# Fitting a nanobody to Stage II sporulation protein E

This site on Stage II sporulation protein E poses a mixed chemical problem. A helix sets glutamates among aromatic rings, while a nearby strand offers both hydrophobic side chains and backbone hydrogen bonding groups. A binder must cover the greasy surface without leaving buried polar groups unpaired.

Target sequence: MNTDDKIKNLLIFSGTPSDSSEDFEYAEFFKNFVGKKIICGGSTASYISRELKIPIKMPNAKMSIDGLPPSFVMDGVNLVTEGVLTLSKAVEYLKTERVIGIDNPAGKLVEFLIDSDFISFVVGTGLNMNKINVLKLKSRKEIIDEIVLILQKKYSKKVSVQYIQ

Starting nanobody: QVQLVESGGGLVQAGGSLRLSCAASGFIYDIFIMRWYRQAPGKEREWVAAIFAIQDGTYYADSVKGRFTISRDNAKNTVYLQMNSLKPEDTAVYYCNVRAQQGSSIAENYWGQGTQVTVSA

Here is the predicted structure of the unmutated complex.
């Protein structure tokens, strides 16, 4: 099988810029990225939807049964999930090598991660932490740092991560 | 010490061209975005163009599309702005901006001191 001509690039947006004047710039970058595209976070999906004029839709009535928030659909985006809870479950799957065949948003996220050659994360680190910390969860940055390390060390992926505020 | 030094500004007649350069020195960080902004007297600073390290994507404000081209030289950590078909409305101080990150730290914005561009009628 000749796959050398098909570099699999993945872009993941999670979190928003603190300065909303930058929303258009990041949304245009997201739109024009050549590869698969994932959004992890409701606020992230909202600003991309607004800037690109792409509505956020529920797929069908099926909801996750693993306690994870449901995923959504946006034209031109391969997966749209909730943020911290879904990313945290993805860490668990990556650590335990449960990376194929899991029918929930975190399982789908992990399948994209494992299928990709180059993975780029663009991560907002803004004020949403106060609400999420009430749920005793790690911050978005902490979870993404862990994912990046696991992908690099355990799965030998090429990973770029940019944290913005 | 991180420094951004703009050059290439000056006085030019309408319809003319200038090429701005911004050299980044002291960067041992991962550069994510290199940008140009401008500020005319009495106006707010406005975004002009950006180039992303990821896939070298370039993006422009509507007011400059088709006239301005942003590019970079990774070996020199330098970003350029080629400005063609200049108009008096392009008169401003042009600022270089770089968003760069060290390891897993939060990316920071770095600003140059600016270079004056004046377009005479």
């Amino acid at each position: 099988m000749n796959t050398d001509d098909k570099i699999k690039n993945l872009l993941i947006f999670s979190g928003t810029p603190s300065d909303s004047s930058e929303d258009f710039e990041y949304a245009e970058f997201f739109k024009n990225f050549v590869g698969k595209k994932i959004i992890c976070g409701g606020s992230t999906a909202s600003y991309i939807s607004r800037e690109l004029k792409i509505p956020i839709k529920m797929p069908n009535a099926k909801m996750s049964i693993d306690g994870l928030p449901p995923s959504f659909v946006m034209d031109g985006v391969n997966l749209v999930t909730e943020g911290v809870l879904t990313l945290s479950k993805a860490v668990e799957y990556l650590k335990t090598e449960r990376v194929i065949g899991i029918d929930n948003p975190a399982g789908k996220l992990v399948e994209f991660l494992i299928d990709s050659d180059f993975i780029s994360f663009v991560v907002g680190t803004g004020l949403n932490m106060n609400k999420i910390n009430v749920l005793k969860l790690k911050s978005r940055k902490e979870i993404i740092d862990e994912i990046v390390l696991i992908l690099q060390k355990k799965y030998s992926k090429k990973v770029s991560v940019q944290y913005i505020q | 010490q991180v420094q951004l030094v703009e050059s290439g500004g000056g006085l030019v007649q309408a319809g003319g061209s200038l090429r701005l350069s911004c050299a980044a020195s002291g960067f041992i960080y991962d550069i994510f975005i290199m940008r140009w902004y401008r500020q005319a007297p009495g106006k707010e600073r406005e975004w002009v163009a950006a180039i992303f390290a990821i896939q070298d994507g370039t993006y422009y404000a509507d007011s400059v599309k088709g006239r301005f081209t942003i590019s970079r030289d990774n070996a020199k950590n330098t970003v350029y702005l080629q400005m063609n078909s200049l108009k008096p409305e392009d008169t401003a101080v042009y600022y270089c901006n770089v968003r760069a990150q060290q390891g897993s730290s939060i990316a920071e914005n770095y600003w140059g001191q600016g270079t004056q561009v004046t377009v005479s009628a």

All structures here are computed, and effects on binding are inferred from those models, not measured. Numbering runs sequentially along each chain, without an antibody scheme. Every edit is in the binder, and each mutant is built on and compared with the current lead, the best design so far.

## The binding loops against the helix and strand

Problem: What follows from changing isoleucine 54 to serine and serine 105 to glycine?

Solution: The pair is predicted to be strongly deleterious, and no reliable complex emerges. Ile54 in CDR2 rests against target Phe29 and Phe33, which a small polar serine would probably cover poorly. Ser105 in CDR3 makes little contact, but its edit may also contribute.

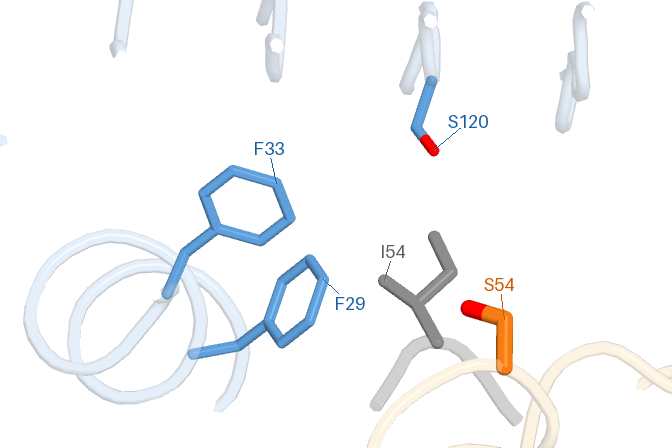
Isoleucine 54 to serine, overlaid on the earlier pose near Phe29 and Phe33, with the old side chain gray, the new orange and target residues blue. The close-ups each come from a single predicted structure, whose polar contacts are dashed; the text follows the consensus of the predictions, so the two can differ.

Problem: How does isoleucine 54 to tyrosine fare alongside isoleucine 106 to valine?

Solution: A strongly deleterious effect is predicted, with no trustworthy pose. Tyrosine may fit the target's phenylalanines badly, while valine shortens a CDR3 side chain that lies against target Thr125 and Lys141.

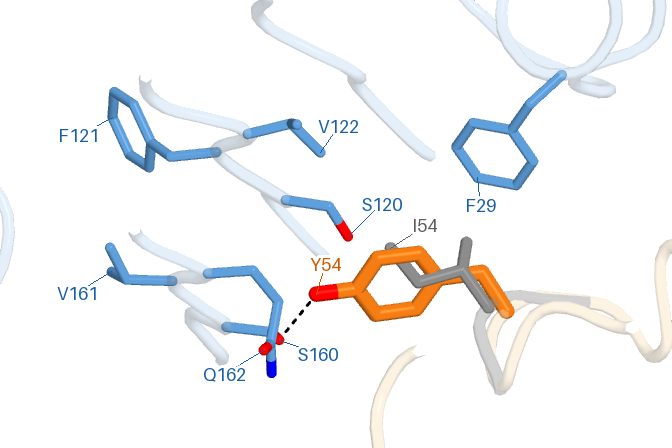
Isoleucine 54 to tyrosine near target Phe29, Ser120 and Val122.

Problem: What about isoleucine 33 to valine with arginine 99 to lysine?

Solution: This mutant is predicted to be beneficial and becomes the current lead. Lys99 in CDR3 keeps arginine's salt bridge to target Glu22 and its packing on Ile164, but not its hydrogen bond to Tyr26. Val33 in CDR1 leaves target Tyr26 and only grazes Glu25. Binder Phe32 gains target Ile164, yet CDR3 loses contacts with Val161 and Lys141, so the contacts do not readily explain the gain.

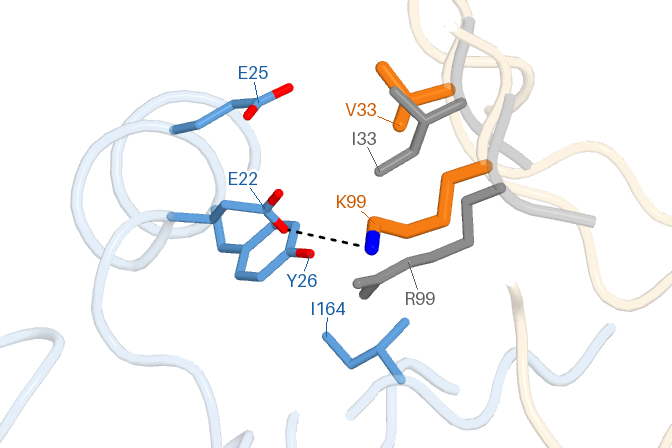
Arginine 99 to lysine and isoleucine 33 to valine, with target Glu22, Glu25, Tyr26 and Ile164.

Problem: What results from isoleucine 54 to leucine plus alanine 107 to leucine?

Solution: The combination is predicted to be deleterious. Leu54 still meets target Phe29 and Phe33. Leu107 in CDR3 retains the backbone hydrogen bond to target Tyr163 and adds packing on Gln162 and Tyr163. The cause is unclear, but added contact evidently need not mean a better fit.

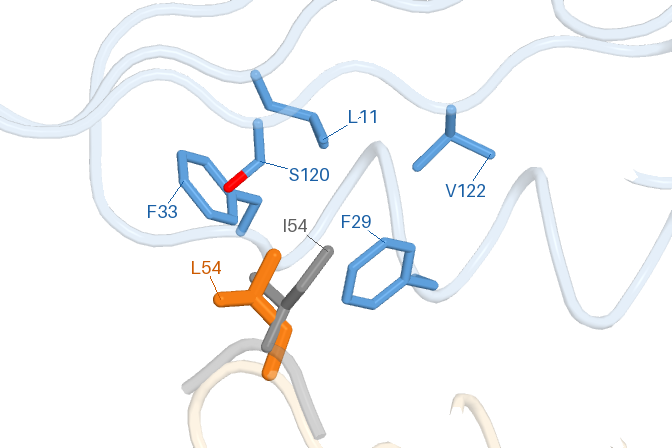
Isoleucine 54 to leucine beside target Leu11, Phe29 and Phe33.

Problem: Suppose we change arginine 35 to phenylalanine and tyrosine 59 to phenylalanine?

Solution: These edits are predicted to be severely deleterious, leaving the pose uncertain. Arg35 in CDR1 forms salt bridges with target Glu22 and Glu25, which phenylalanine cannot do. That seems costlier than removing the hydroxyl of CDR2's Tyr59, which lies on target Glu28, Phe29 and Asn32, though neither edit is tested alone.

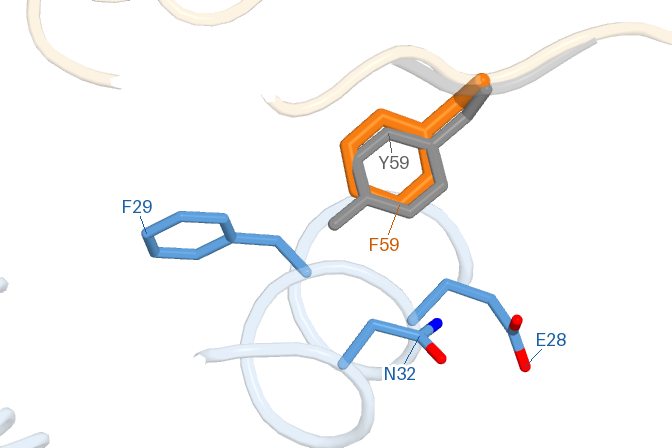
Tyrosine 59 to phenylalanine, overlaid on the earlier pose near target Glu28, Phe29 and Asn32.

## Around the terminal strand, Glu22 and Phe33

Problem: What does aspartate 30 to arginine do?

Solution: It is predicted to be beneficial, and the current lead adopts it. Aspartate in CDR1 scarcely reaches target Gln162. Arginine packs against that residue and hydrogen bonds to the Val161 backbone, while binder Arg35 gains packing on target Glu22. A longer side chain that donates hydrogen bonds appears to suit this strand.

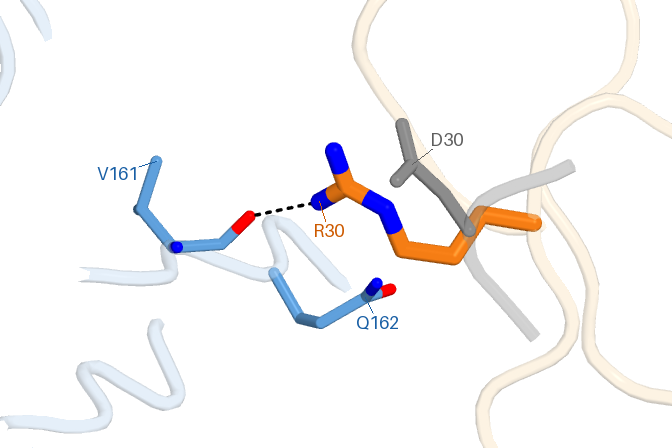
Aspartate 30 to arginine beside target Val161 and Gln162.

Problem: How does the design respond to lysine 99 to valine and glutamate 108 to glycine?

Solution: The predicted effect is strongly deleterious, and the binder cannot be placed reliably. Valine can supply neither Lys99's salt bridge to target Glu22 nor its hydrogen bond to the Gln165 backbone. Glu108 only brushes target Gln165, although glycine could loosen CDR3.

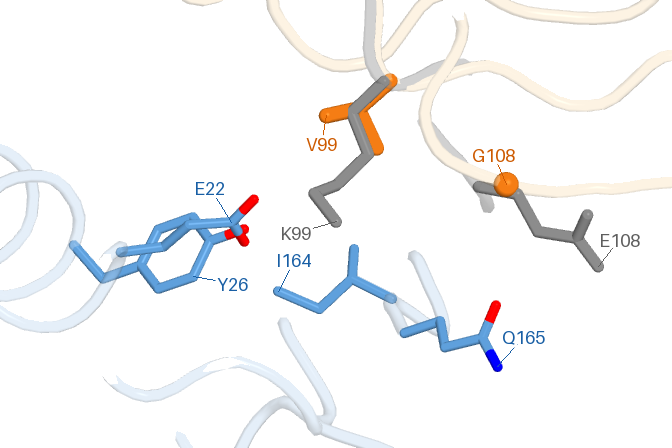
Lysine 99 to valine and glutamate 108 to glycine, overlaid on the earlier pose near target Glu22 and Gln165.

Problem: What happens with isoleucine 54 to histidine alone?

Solution: Histidine is predicted to be strongly deleterious. It still touches target Phe29 and Phe33, but neighboring Gln55 loses its packing and backbone hydrogen bond at target Val34, and Arg30 slips off target Gln162. Together with the other edits here, this suggests a need for isoleucine's shape as well as its hydrophobicity.

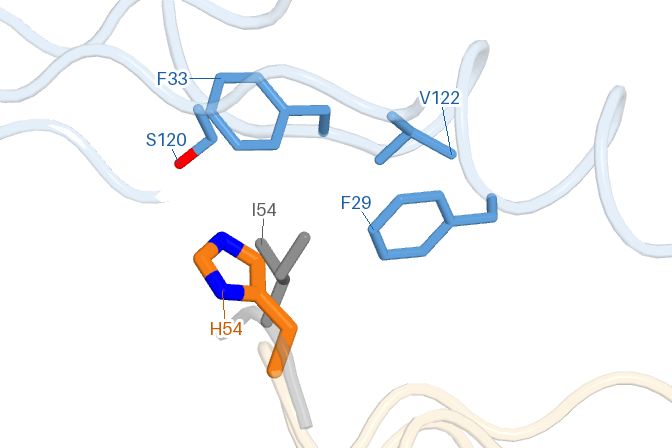
Isoleucine 54 to histidine among target Phe29, Phe33 and Val122.

Problem: What is the effect of alanine 107 to isoleucine with asparagine 109 to arginine?

Solution: The mutant is predicted to be highly deleterious. Arg109 in CDR3 upgrades a hydrogen bond with target Glu22 to a salt bridge. However, Ile107 packs on target Tyr163 and Gln165 without alanine's backbone hydrogen bonds to them, and Phe32 leaves target Tyr26 and Val122. Branched bulk may disturb the backbone pairing.

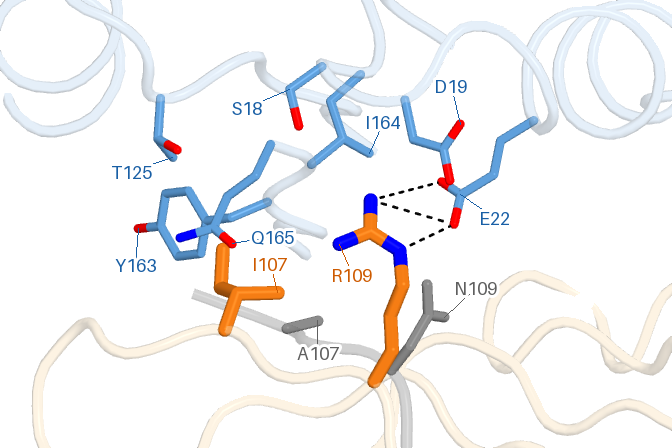
Alanine 107 to isoleucine and asparagine 109 to arginine, with target Glu22, Tyr163 and Gln165.

Problem: What comes of arginine 35 to glycine and lysine 99 to alanine?

Solution: Together they are predicted to be strongly deleterious, with no dependable pose. Both removed side chains pair with target Glu22, and Arg35 also engages Glu25 and Tyr26. The acidic patch is probably left without countercharge.

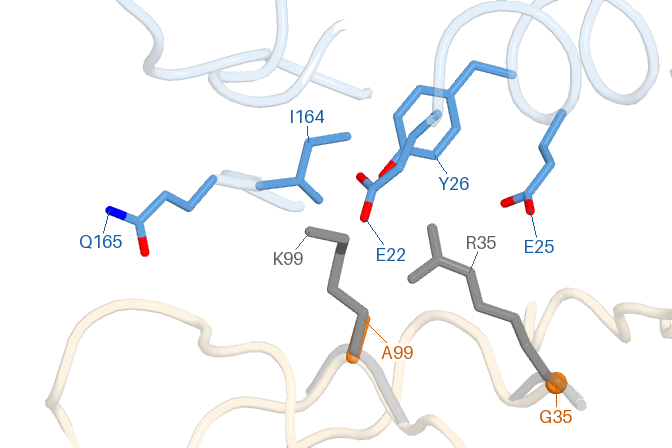
Arginine 35 to glycine and lysine 99 to alanine, overlaid on the earlier pose near target Glu22, Glu25 and Tyr26.

Problem: How do phenylalanine 32 to aspartate and asparagine 109 to aspartate perform?

Solution: The prediction is again strongly deleterious. Phe32 in CDR1 spans target Tyr26, Val122, Gln162 and Ile164, whereas aspartate keeps only Gln162. Asp109 replaces a hydrogen bond to target Glu22 with a like charge nearby. Lost hydrophobic cover and repulsion could each matter.

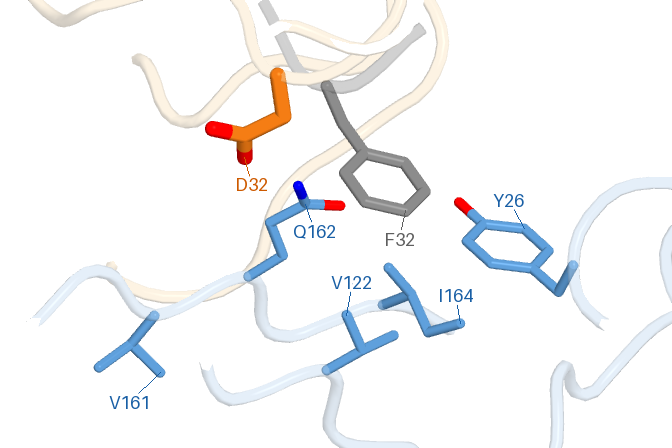
Phenylalanine 32 to aspartate near target Tyr26, Val122, Gln162 and Ile164.

## The helix face and the flanks of the site

Problem: What follows from tyrosine 59 to histidine and lysine 99 to histidine?

Solution: This pair is predicted to be severely deleterious, yielding no credible complex. Histidine offers less surface than Tyr59 to target Glu28, Phe29 and Asn32. Short and mostly uncharged, it is also an unlikely substitute for Lys99 at target Glu22.

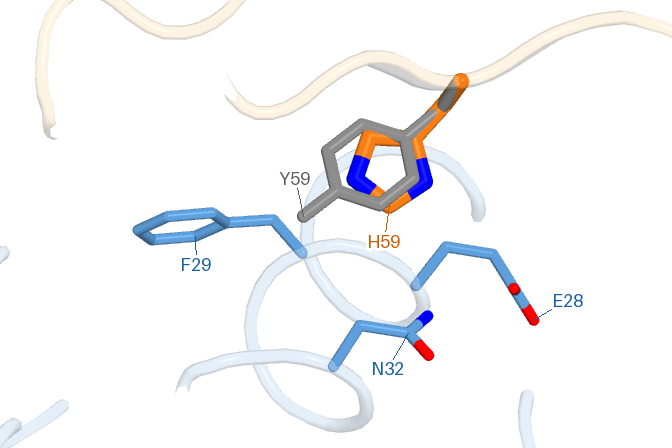
Tyrosine 59 to histidine, overlaid on the earlier pose near target Glu28, Phe29 and Asn32.

Problem: What about arginine 30 to lysine with tyrosine 59 to lysine?

Solution: The edits are predicted to be strongly deleterious, and the binder shifts position. Lys30 trades target Val161 and Gln162 for a salt bridge with Glu82, while Lys59 leaves the helix for target Met58. Framework Trp47 loses target Phe24 and Glu25. The new contacts apparently cannot replace the old.

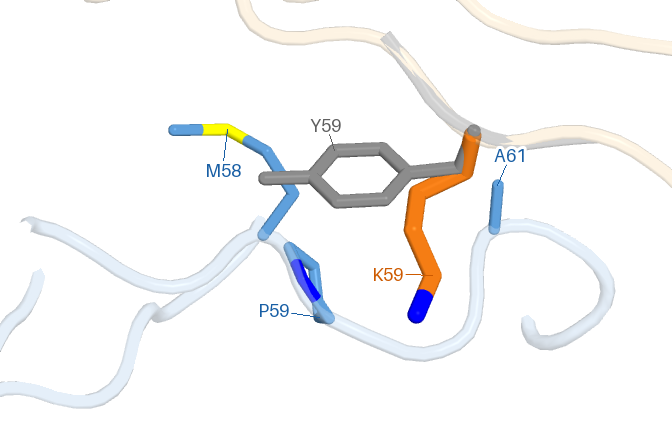
Tyrosine 59 to lysine near target Met58, Pro59 and Ala61, with the old binder overlaid on the new pose.

Problem: What results from phenylalanine 52 to proline and isoleucine 106 to lysine?

Solution: A heavily deleterious effect is predicted, and no pose is convincing. Proline removes the CDR2 ring that covers target Tyr26 and Phe29 and may distort the backbone. Lysine introduces charge where Ile106 now packs along target Tyr163, Ile164 and Gln165.

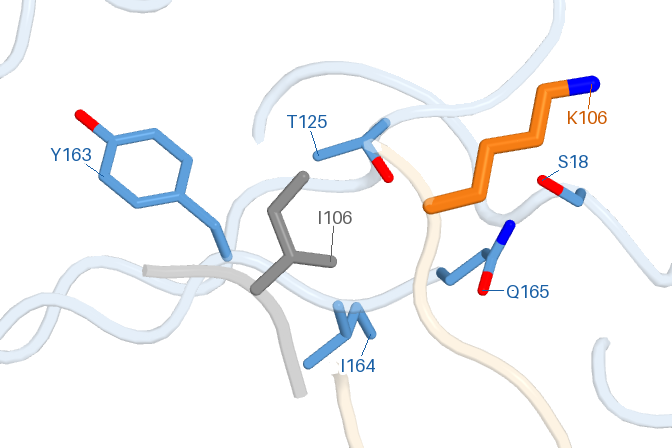
Isoleucine 106 to lysine, overlaid on the earlier pose near target Tyr163, Ile164 and Gln165.

Problem: How does glutamine 55 to phenylalanine fare?

Solution: This single edit is predicted to be strongly deleterious, with the binder's placement unresolved. Gln55 in CDR2 lies against target Phe33 and Val34 and hydrogen bonds to the latter's backbone. A phenyl ring cannot make that bond and may be too bulky.

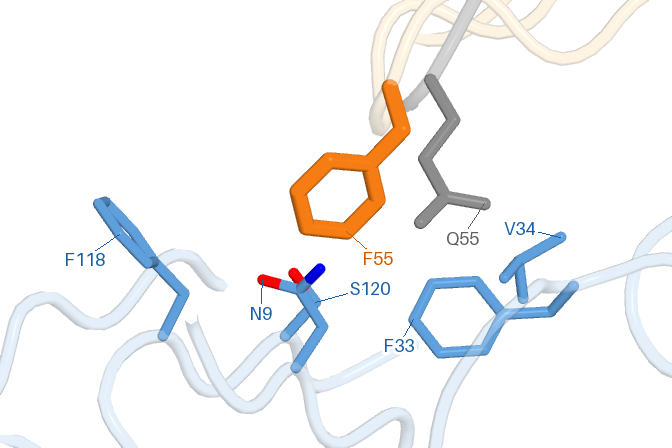
Glutamine 55 to phenylalanine near target Phe33, Val34 and Phe118.

Problem: What do phenylalanine 52 to tyrosine and serine 105 to aspartate do?

Solution: They are predicted to be beneficial, and both enter the current lead. Tyr52 preserves packing on target Tyr26 and Phe29 and adds packing and a hydrogen bond at Glu25. Where serine makes only glancing contact, Asp105 forms a salt bridge with target Lys141, despite Asp145 nearby. Either edit or both may supply the gain.

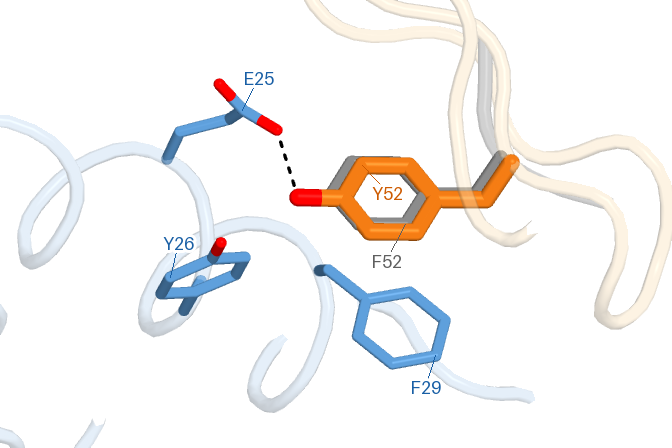
Phenylalanine 52 to tyrosine with target Glu25, Tyr26 and Phe29.

## What the target wants

This last mutant is the best overall, with a confidently modelled interface and a large predicted improvement over the start. It carries Arg30, Val33, Tyr52, Lys99 and Asp105.

Final sequence: QVQLVESGGGLVQAGGSLRLSCAASGFIYRIFVMRWYRQAPGKEREWVAAIYAIQDGTYYADSVKGRFTISRDNAKNTVYLQMNSLKPEDTAVYYCNVKAQQGSDIAENYWGQGTQVTVSA

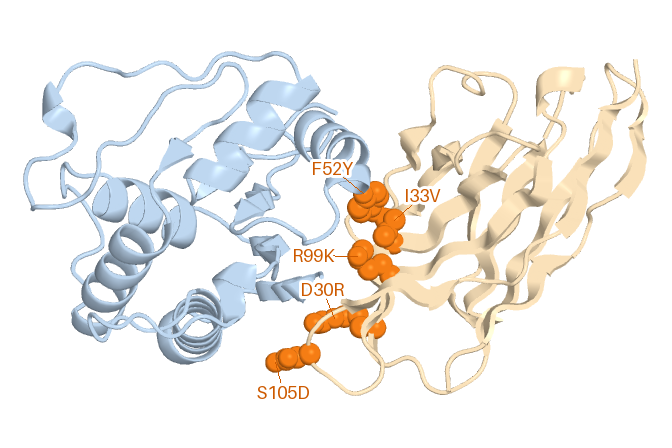
The whole final complex, with the target pale blue, the binder pale orange and side chains that differ from the start as orange spheres.

The predictions favor long positive side chains at binder positions 35 and 99, facing the target's Glu22 and Glu25 patch. Around the target's aromatic residues, they favor Phe32, Ile54 and tyrosines at 52 and 59, with Gln55 bonding to the target's Val34 backbone. Along the terminal strand, they favor Arg30, hydrophobic Ile106 and a small Ala107 that allows backbone pairing. Asp105 suits target Lys141, and neutral Asn109 suits target Glu22.

They argue against removing the central positive charges, placing an acid beside target Glu22, enlarging residue 107, or replacing Ile54 or Gln55. Because most edits come in pairs, the evidence for individual positions is firmest at 30, 54 and 55.